Engineer: The target is a DMP19 family protein from Bacteroidota: MRNDEIIIHYYKKAVIGLNENILDDKDLWHSYVINSPIHLQTVYNVVTFHHQVFNGGLHQYFFNSYGQFAYLTVDNLKQIKAFESSNVLEKAISQVNIEDFSIGEFRTKIFNRKLEKIADFDEGLCNFLELLDDEYDNLSEDLEQLLVDFIKNELNRT

The starting design is a 66-residue minibinder: DRERRKEIVFRAAAMILFPGPRPFTVEEAEAALALAEDPDDKLVIQLFIRDKKEYEERYGPYEGRR

In silico complex, binder last:
Amino acid sequence: MRNDEIIIHYYKKAVIGLNENILDDKDLWHSYVINSPIHLQTVYNVVTFHHQVFNGGLHQYFFNSYGQFAYLTVDNLKQIKAFESSNVLEKAISQVNIEDFSIGEFRTKIFNRKLEKIADFDEGLCNFLELLDDEYDNLSEDLEQLLVDFIKNELNRT
Amino acid sequence: DRERRKEIVFRAAAMILFPGPRPFTVEEAEAALALAEDPDDKLVIQLFIRDKKEYEERYGPYEGRR
Repeated sequence: MRNDEIIIHYYKKAVIGLNENILDDKDLWHSYVINSPIHLQTVYNVVTFHHQVFNGGLHQYFFNSYGQFAYLTVDNLKQIKAFESSNVLEKAISQVNIEDFSIGEFRTKIFNRKLEKIADFDEGLCNFLELLDDEYDNLSEDLEQLLVDFIKNELNRT
Repeated sequence: DRERRKEIVFRAAAMILFPGPRPFTVEEAEAALALAEDPDDKLVIQLFIRDKKEYEERYGPYEGRR
């Protein structure tokens, strides 16, 4: 099976339990993601991060409620050895959460679209995020292959 | 014809999940959604449409990456 076929297959498995009721409830959505098997959680978060950044940049990622999972996604990226991608996201988080809210508070503000610099389209932050978008776009890291390798290793371990 | 529709839907899912430099548009996603028969494919495409419309309604169309 090709790498894109593997990723699409496991992404579909990762989201099969999601619906509008869950996605509209901060705690149900978070619980769904946290309680997913690690290979599905990782596919969900990594693919979502990649998809959001390429379709609308880091600003879109944080504007949409998926940004609530940014800290977990850094951990997922590191776990699959995507260290260049994780570094880009860490840099983004350091500026997006410059007020240093707790992860729980940060997640709540993202979900409710109350993180003001994102919600108000702050020019300084958006310009910084665009530089990171360019950096991410030019990484030599093979994120697709790293994710597939991780999936296969996790399935063999269990 | 059925195989062609399945390939169009698969390419849409691939472009949604691991896009190239040009963004996949809402119009392209809606065309693929109309062809999708598998509920899982529909969900992938519907989530993209929801997210894209919500963002573009507030901030305008994304012009793509350089």

Where do they meet?

Analyst: The binder's first helix lays L17 and F18 against a hydrophobic patch formed by target I7, I8, Y11 and V47. Its third helix runs from target K12 and V15 to H59, F63 and F121, while its loops reach target F54 and N55. All structures and outcomes here are computed rather than measured, so real binding may differ.

Engineer: Take F18M and Y59F together, written F18->M/Y59->F. Binder F18 touches target I7, V47, H50 and E144, and Y59 meets target H59 and F121.

Analyst: This is a large predicted gain, and it becomes the template for further mutations. M18 keeps target I7 and E144, F59 adds target F63, and binder R58 gains a salt bridge to target D120. Dropping the hydroxyl may suit that aromatic cluster, but neither mutation can be credited alone.

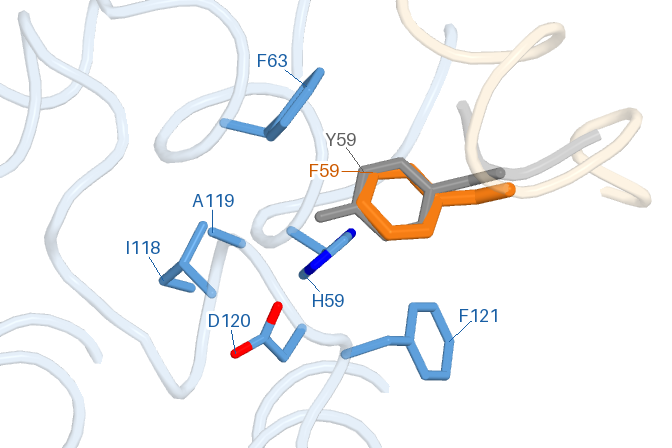
Y59->F beside target H59, F63 and F121, with the old side chain gray, the new one orange and target residues blue. Dashes in these pictures mark polar contacts in a single prediction; only those that persist from model to model count as bonds in the text.

Engineer: What about Y55->K? The tyrosine hydrogen-bonds to target H59 and rests against Q60 and F63.

Analyst: It is predicted to be severely damaging. The binder can no longer be placed reliably, so its contacts are unknown. Lysine probably cannot replace a ring that offers both a broad surface and a positioned hydroxyl.

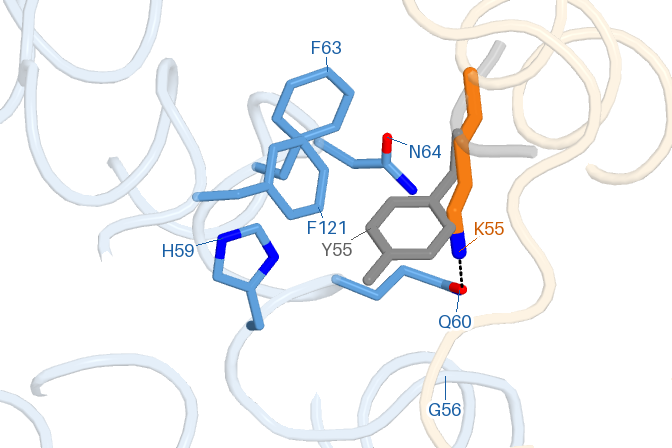
Y55->K with target H59, Q60 and F63.

Engineer: And F48->R/R50->H? Binder F48 grazes target N55, and R50 forms a salt bridge with target D24.

Analyst: A large predicted loss, again without a trustworthy arrangement. Mostly uncharged histidine may forfeit the salt bridge, and arginine may fit poorly at 48, but their effects cannot be separated.

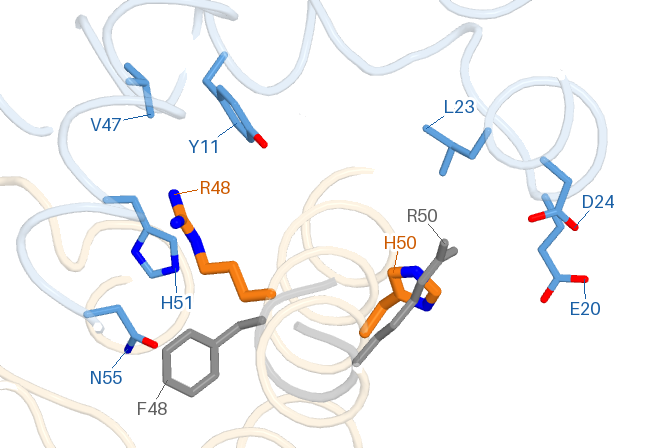
F48->R/R50->H with target D24, H51 and N55.

Engineer: Suppose only that light contact with target N55 changes, through F48->N.

Analyst: That is expected to reduce affinity. N48 meets target H51, while binder L17 loses target Y11 and M18 loses target I7. The phenylalanine may help position the first helix despite touching little of the target.

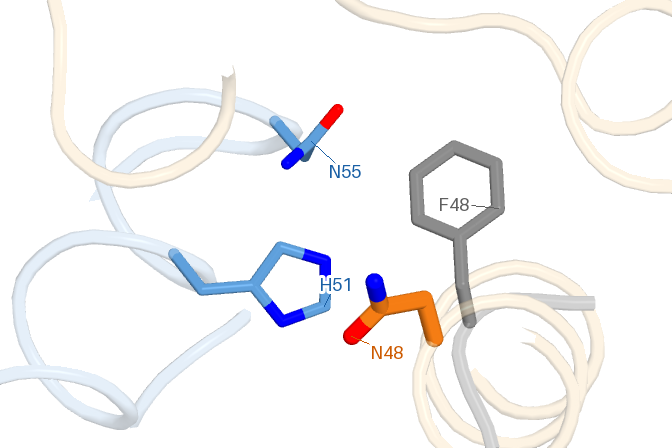
F48->N near target H51 and N55.

Engineer: Binder F10 lies against target E5 and I8. How does F10->N fare?

Analyst: It is predicted to be neutral, and the template stays. N10 only brushes target K12, and binder D38 loses its salt bridge to that lysine. This edge of the interface seems to contribute little.

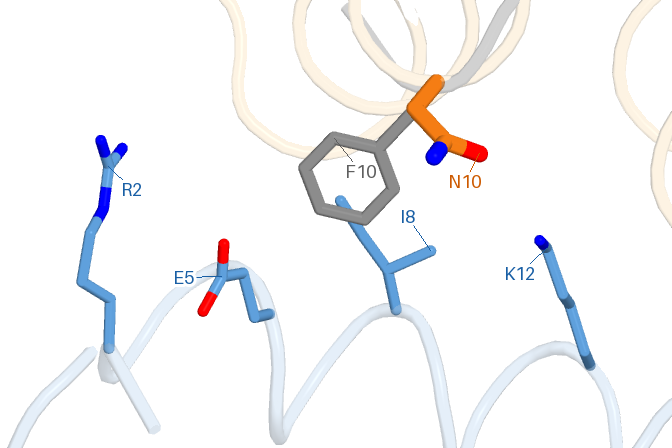
F10->N with target E5, I8 and K12.

Engineer: What of L17->Q, where leucine sits among target I8, Y11 and V47?

Analyst: A predicted loss. Q17 leaves those residues and makes a backbone hydrogen bond to target H50, while neighboring contacts shift. A polar amide likely suits this greasy patch poorly.

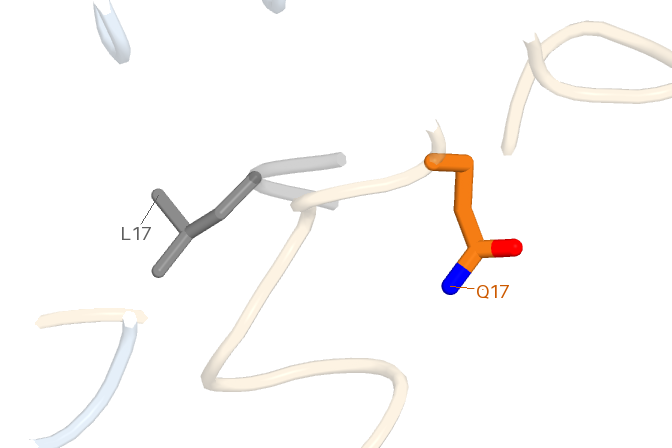
L17->Q with the old binder laid onto the new pose and no target residue close enough to draw.

Engineer: Consider I16->L/R58->K. Binder I16 skims target H51 and N55. R58 touches target F63, bonds to the A119 backbone and pairs with D120.

Analyst: The variant is predicted to be deleterious. L16 settles against target H51, and K58 keeps target F63 and A119 but lacks the salt bridge. Lysine's shorter reach may be responsible, though the leucine could contribute.

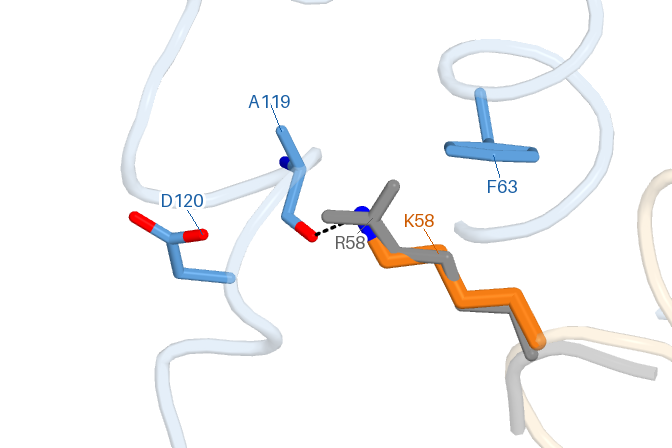
R58->K with target F63, A119 and D120.

Engineer: How about L17->M, at the leucine touching target I8, Y11 and V47?

Analyst: Affinity is expected to fall. Methionine keeps those partners, but binder L43 and L47 lose target L18 and L23, respectively. Leucine's branched shape may matter as well as its hydrophobicity.

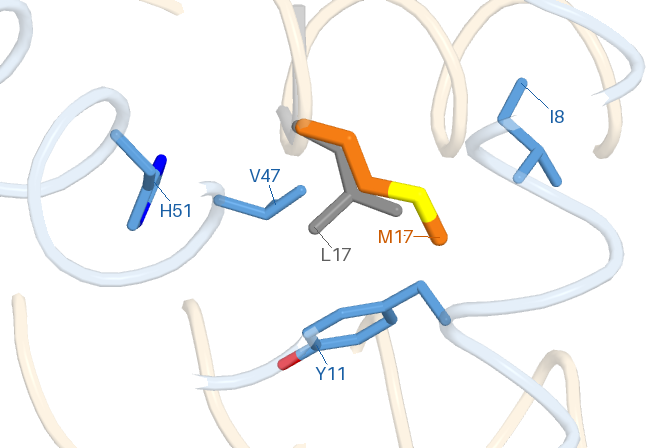
L17->M among target I8, Y11 and V47.

Engineer: Binder F59 contacts target H59, F63 and F121. What does F59->W do?

Analyst: It is predicted to be tolerated, with no gain, so F59 stays. Tryptophan adds target A119 and D120, but binder R58 loses its bonds to both, and K52 loses its bond to target N55. These changes plausibly cancel.

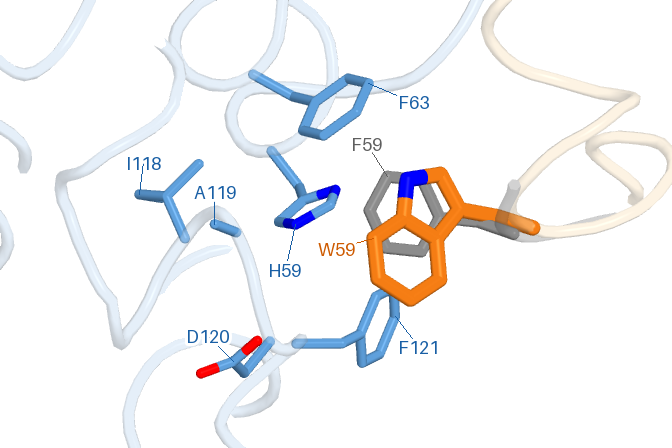
F59->W with target H59, F63, A119, D120 and F121.

Engineer: And K52->S/R58->V? Binder K52 hydrogen-bonds to the backbone of target N55, and R58 engages target F63, A119 and D120.

Analyst: The predicted loss is large, and no dependable binding geometry emerges. Both replacements are probably too short to reach the old partners, though either could dominate.

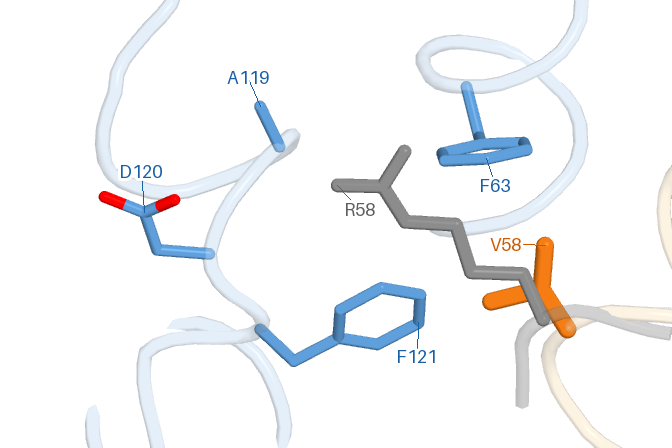
R58->V near target F63, A119 and D120.

Engineer: What happens with F10->S/P19->A? Binder F10 meets target E5 and I8, and the loop residue P19 leans on target H51 and F54.

Analyst: It is expected to reduce affinity. S10 has no persistent partner and A19 only grazes target H50, although the binder's M18 and F24 backbones gain hydrogen bonds to target H50 and N55. The neutral F10->N casts suspicion on alanine, but does not clear serine.

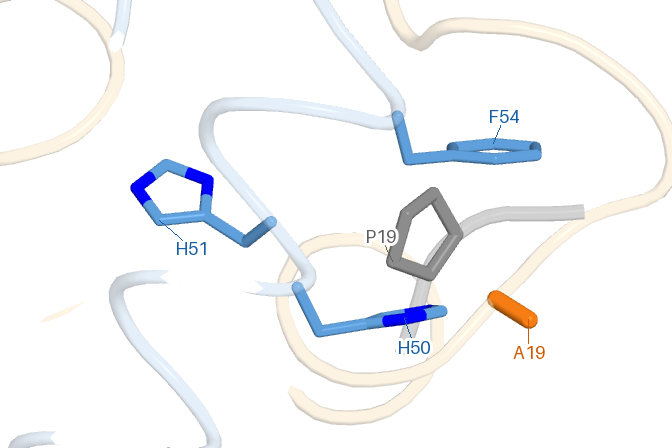
P19->A with target H50, H51 and F54.

Engineer: Back at the leucine against target I8, Y11 and V47, what about L17->N?

Analyst: That is predicted to be damaging. N17 gives up the patch and makes only faint contact with target H50. As with glutamine, the likely cost is lost hydrophobic burial.

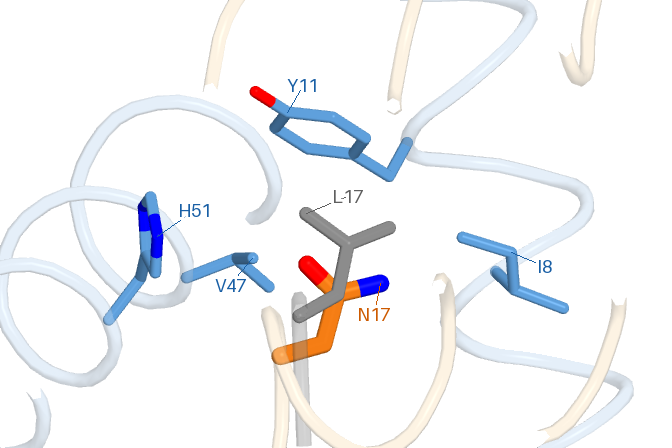
L17->N with target I8, Y11 and V47.

Engineer: And P19->G, replacing the proline that leans on target H51 and F54?

Analyst: A large predicted gain, making this the template. G19 itself hardly contacts target H50 and F54, but the binder backbone now bonds to target N55 through I16 and F24, and to H50 through M18. Glycine's flexibility may let the loop settle without strain. Some of those bonds also appear in the alanine variant, so they are not the whole explanation.

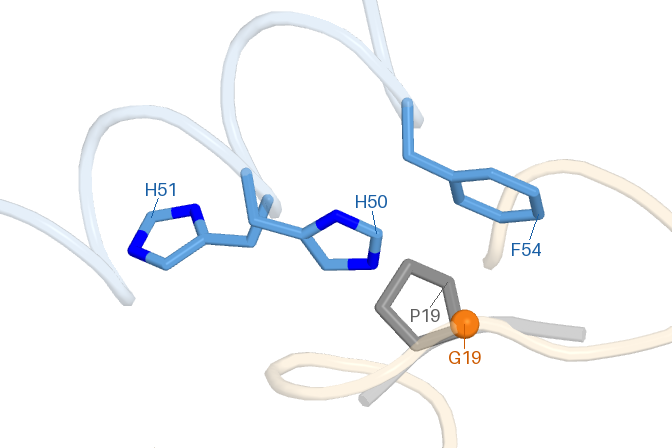
P19->G with target H50, H51 and F54.

Engineer: Binder E54 has a salt bridge with target R113. How does E54->Q compare?

Analyst: It is expected to enhance affinity and joins the template. Q54 hydrogen-bonds to target R113 and N64, and the backbone of binder D51 also bonds to N64. An amide both donates and accepts hydrogen bonds, which may serve this spot better than a charge.

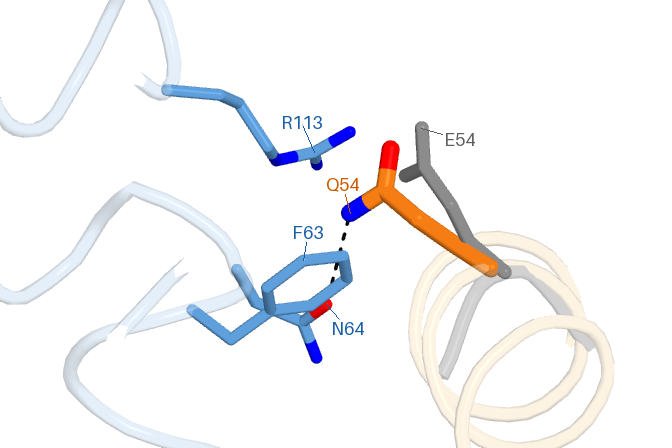
E54->Q with target F63, N64 and R113.

Engineer: Take F24->R/L43->T. The backbone of binder F24 bonds to target N55, and L43 covers target V15 and I16.

Analyst: It is predicted to be strongly deleterious. R24 scarcely reaches target N55, binder I16 also loses its bond there, and T43 keeps only target V15. A disturbed loop, reduced hydrophobic cover or both could explain it.

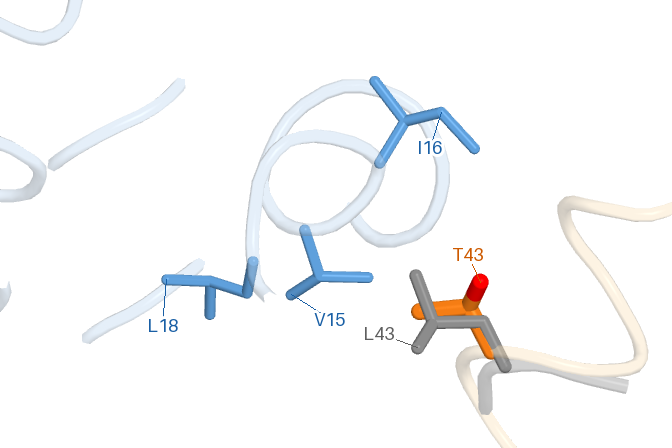
L43->T with target V15, I16 and L18.

Engineer: What about Y62->S, where the tyrosine rests on target N55 and G56?

Analyst: Predicted affinity is essentially unchanged, so the template keeps Y62. S62 just brushes target N55, and binder I16 loses its bond to that residue, while binder R66 gains a salt bridge to target D137. The ring may be dispensable, or the new pairing may compensate.

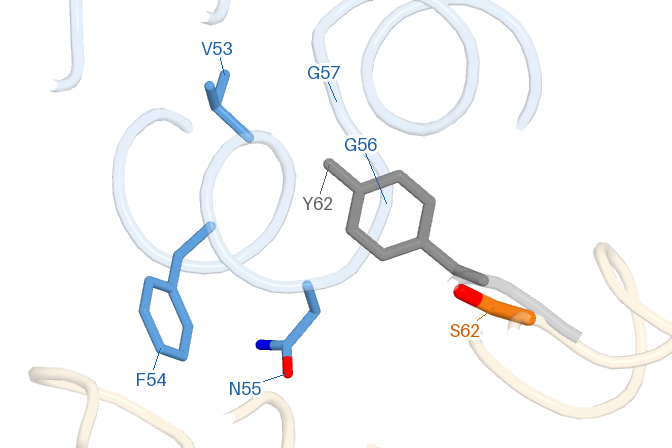
Y62->S near target F54, N55 and G56.

Engineer: And G19->Y, at the glycine lightly touching target H50 and F54?

Analyst: A predicted loss. Y19 contacts target D4 and hydrogen-bonds to E144, so the new contacts do not explain the result. Giving up glycine's backbone freedom may outweigh them.

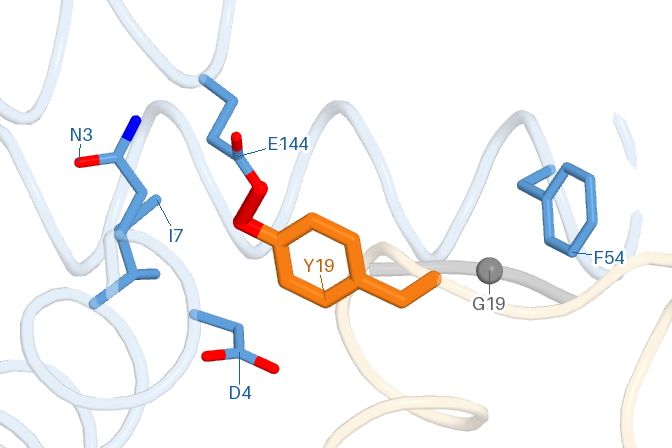
G19->Y with target D4, F54 and E144.

Engineer: Which design ranks best overall?

Analyst: The one carrying F18->M/P19->G/E54->Q/Y59->F, a large predicted gain over the start, with a confidently modelled interface: DRERRKEIVFRAAAMILMGGPRPFTVEEAEAALALAEDPDDKLVIQLFIRDKKQYEERFGPYEGRR

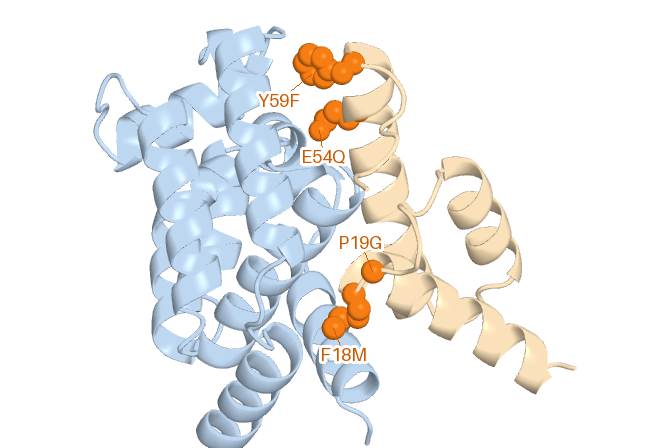
The final complex, target pale blue and binder pale orange, with side chains that differ from the start as orange spheres.

Engineer: So what does this target want from a binder?

Analyst: The predictions favor leucine at binder position 17 for target I8, Y11 and V47, and glycine at 19, with nearby backbone bonding to target H50 and N55. On the third helix they favor aromatic Y55 and F59 around target H59 and F63, an amide at 54 for target N64 and R113, and phenylalanine over asparagine at 48. Support for binder M18, F24, L43 and the long, basic R50, K52 and R58 comes only from paired mutations. Binder positions 10 and 62 appear more forgiving, and 59 accepts tryptophan. The predictions argue against polar residues or methionine at 17, proline or tyrosine at 19, lysine at 55 and, less certainly, shortening those basic side chains.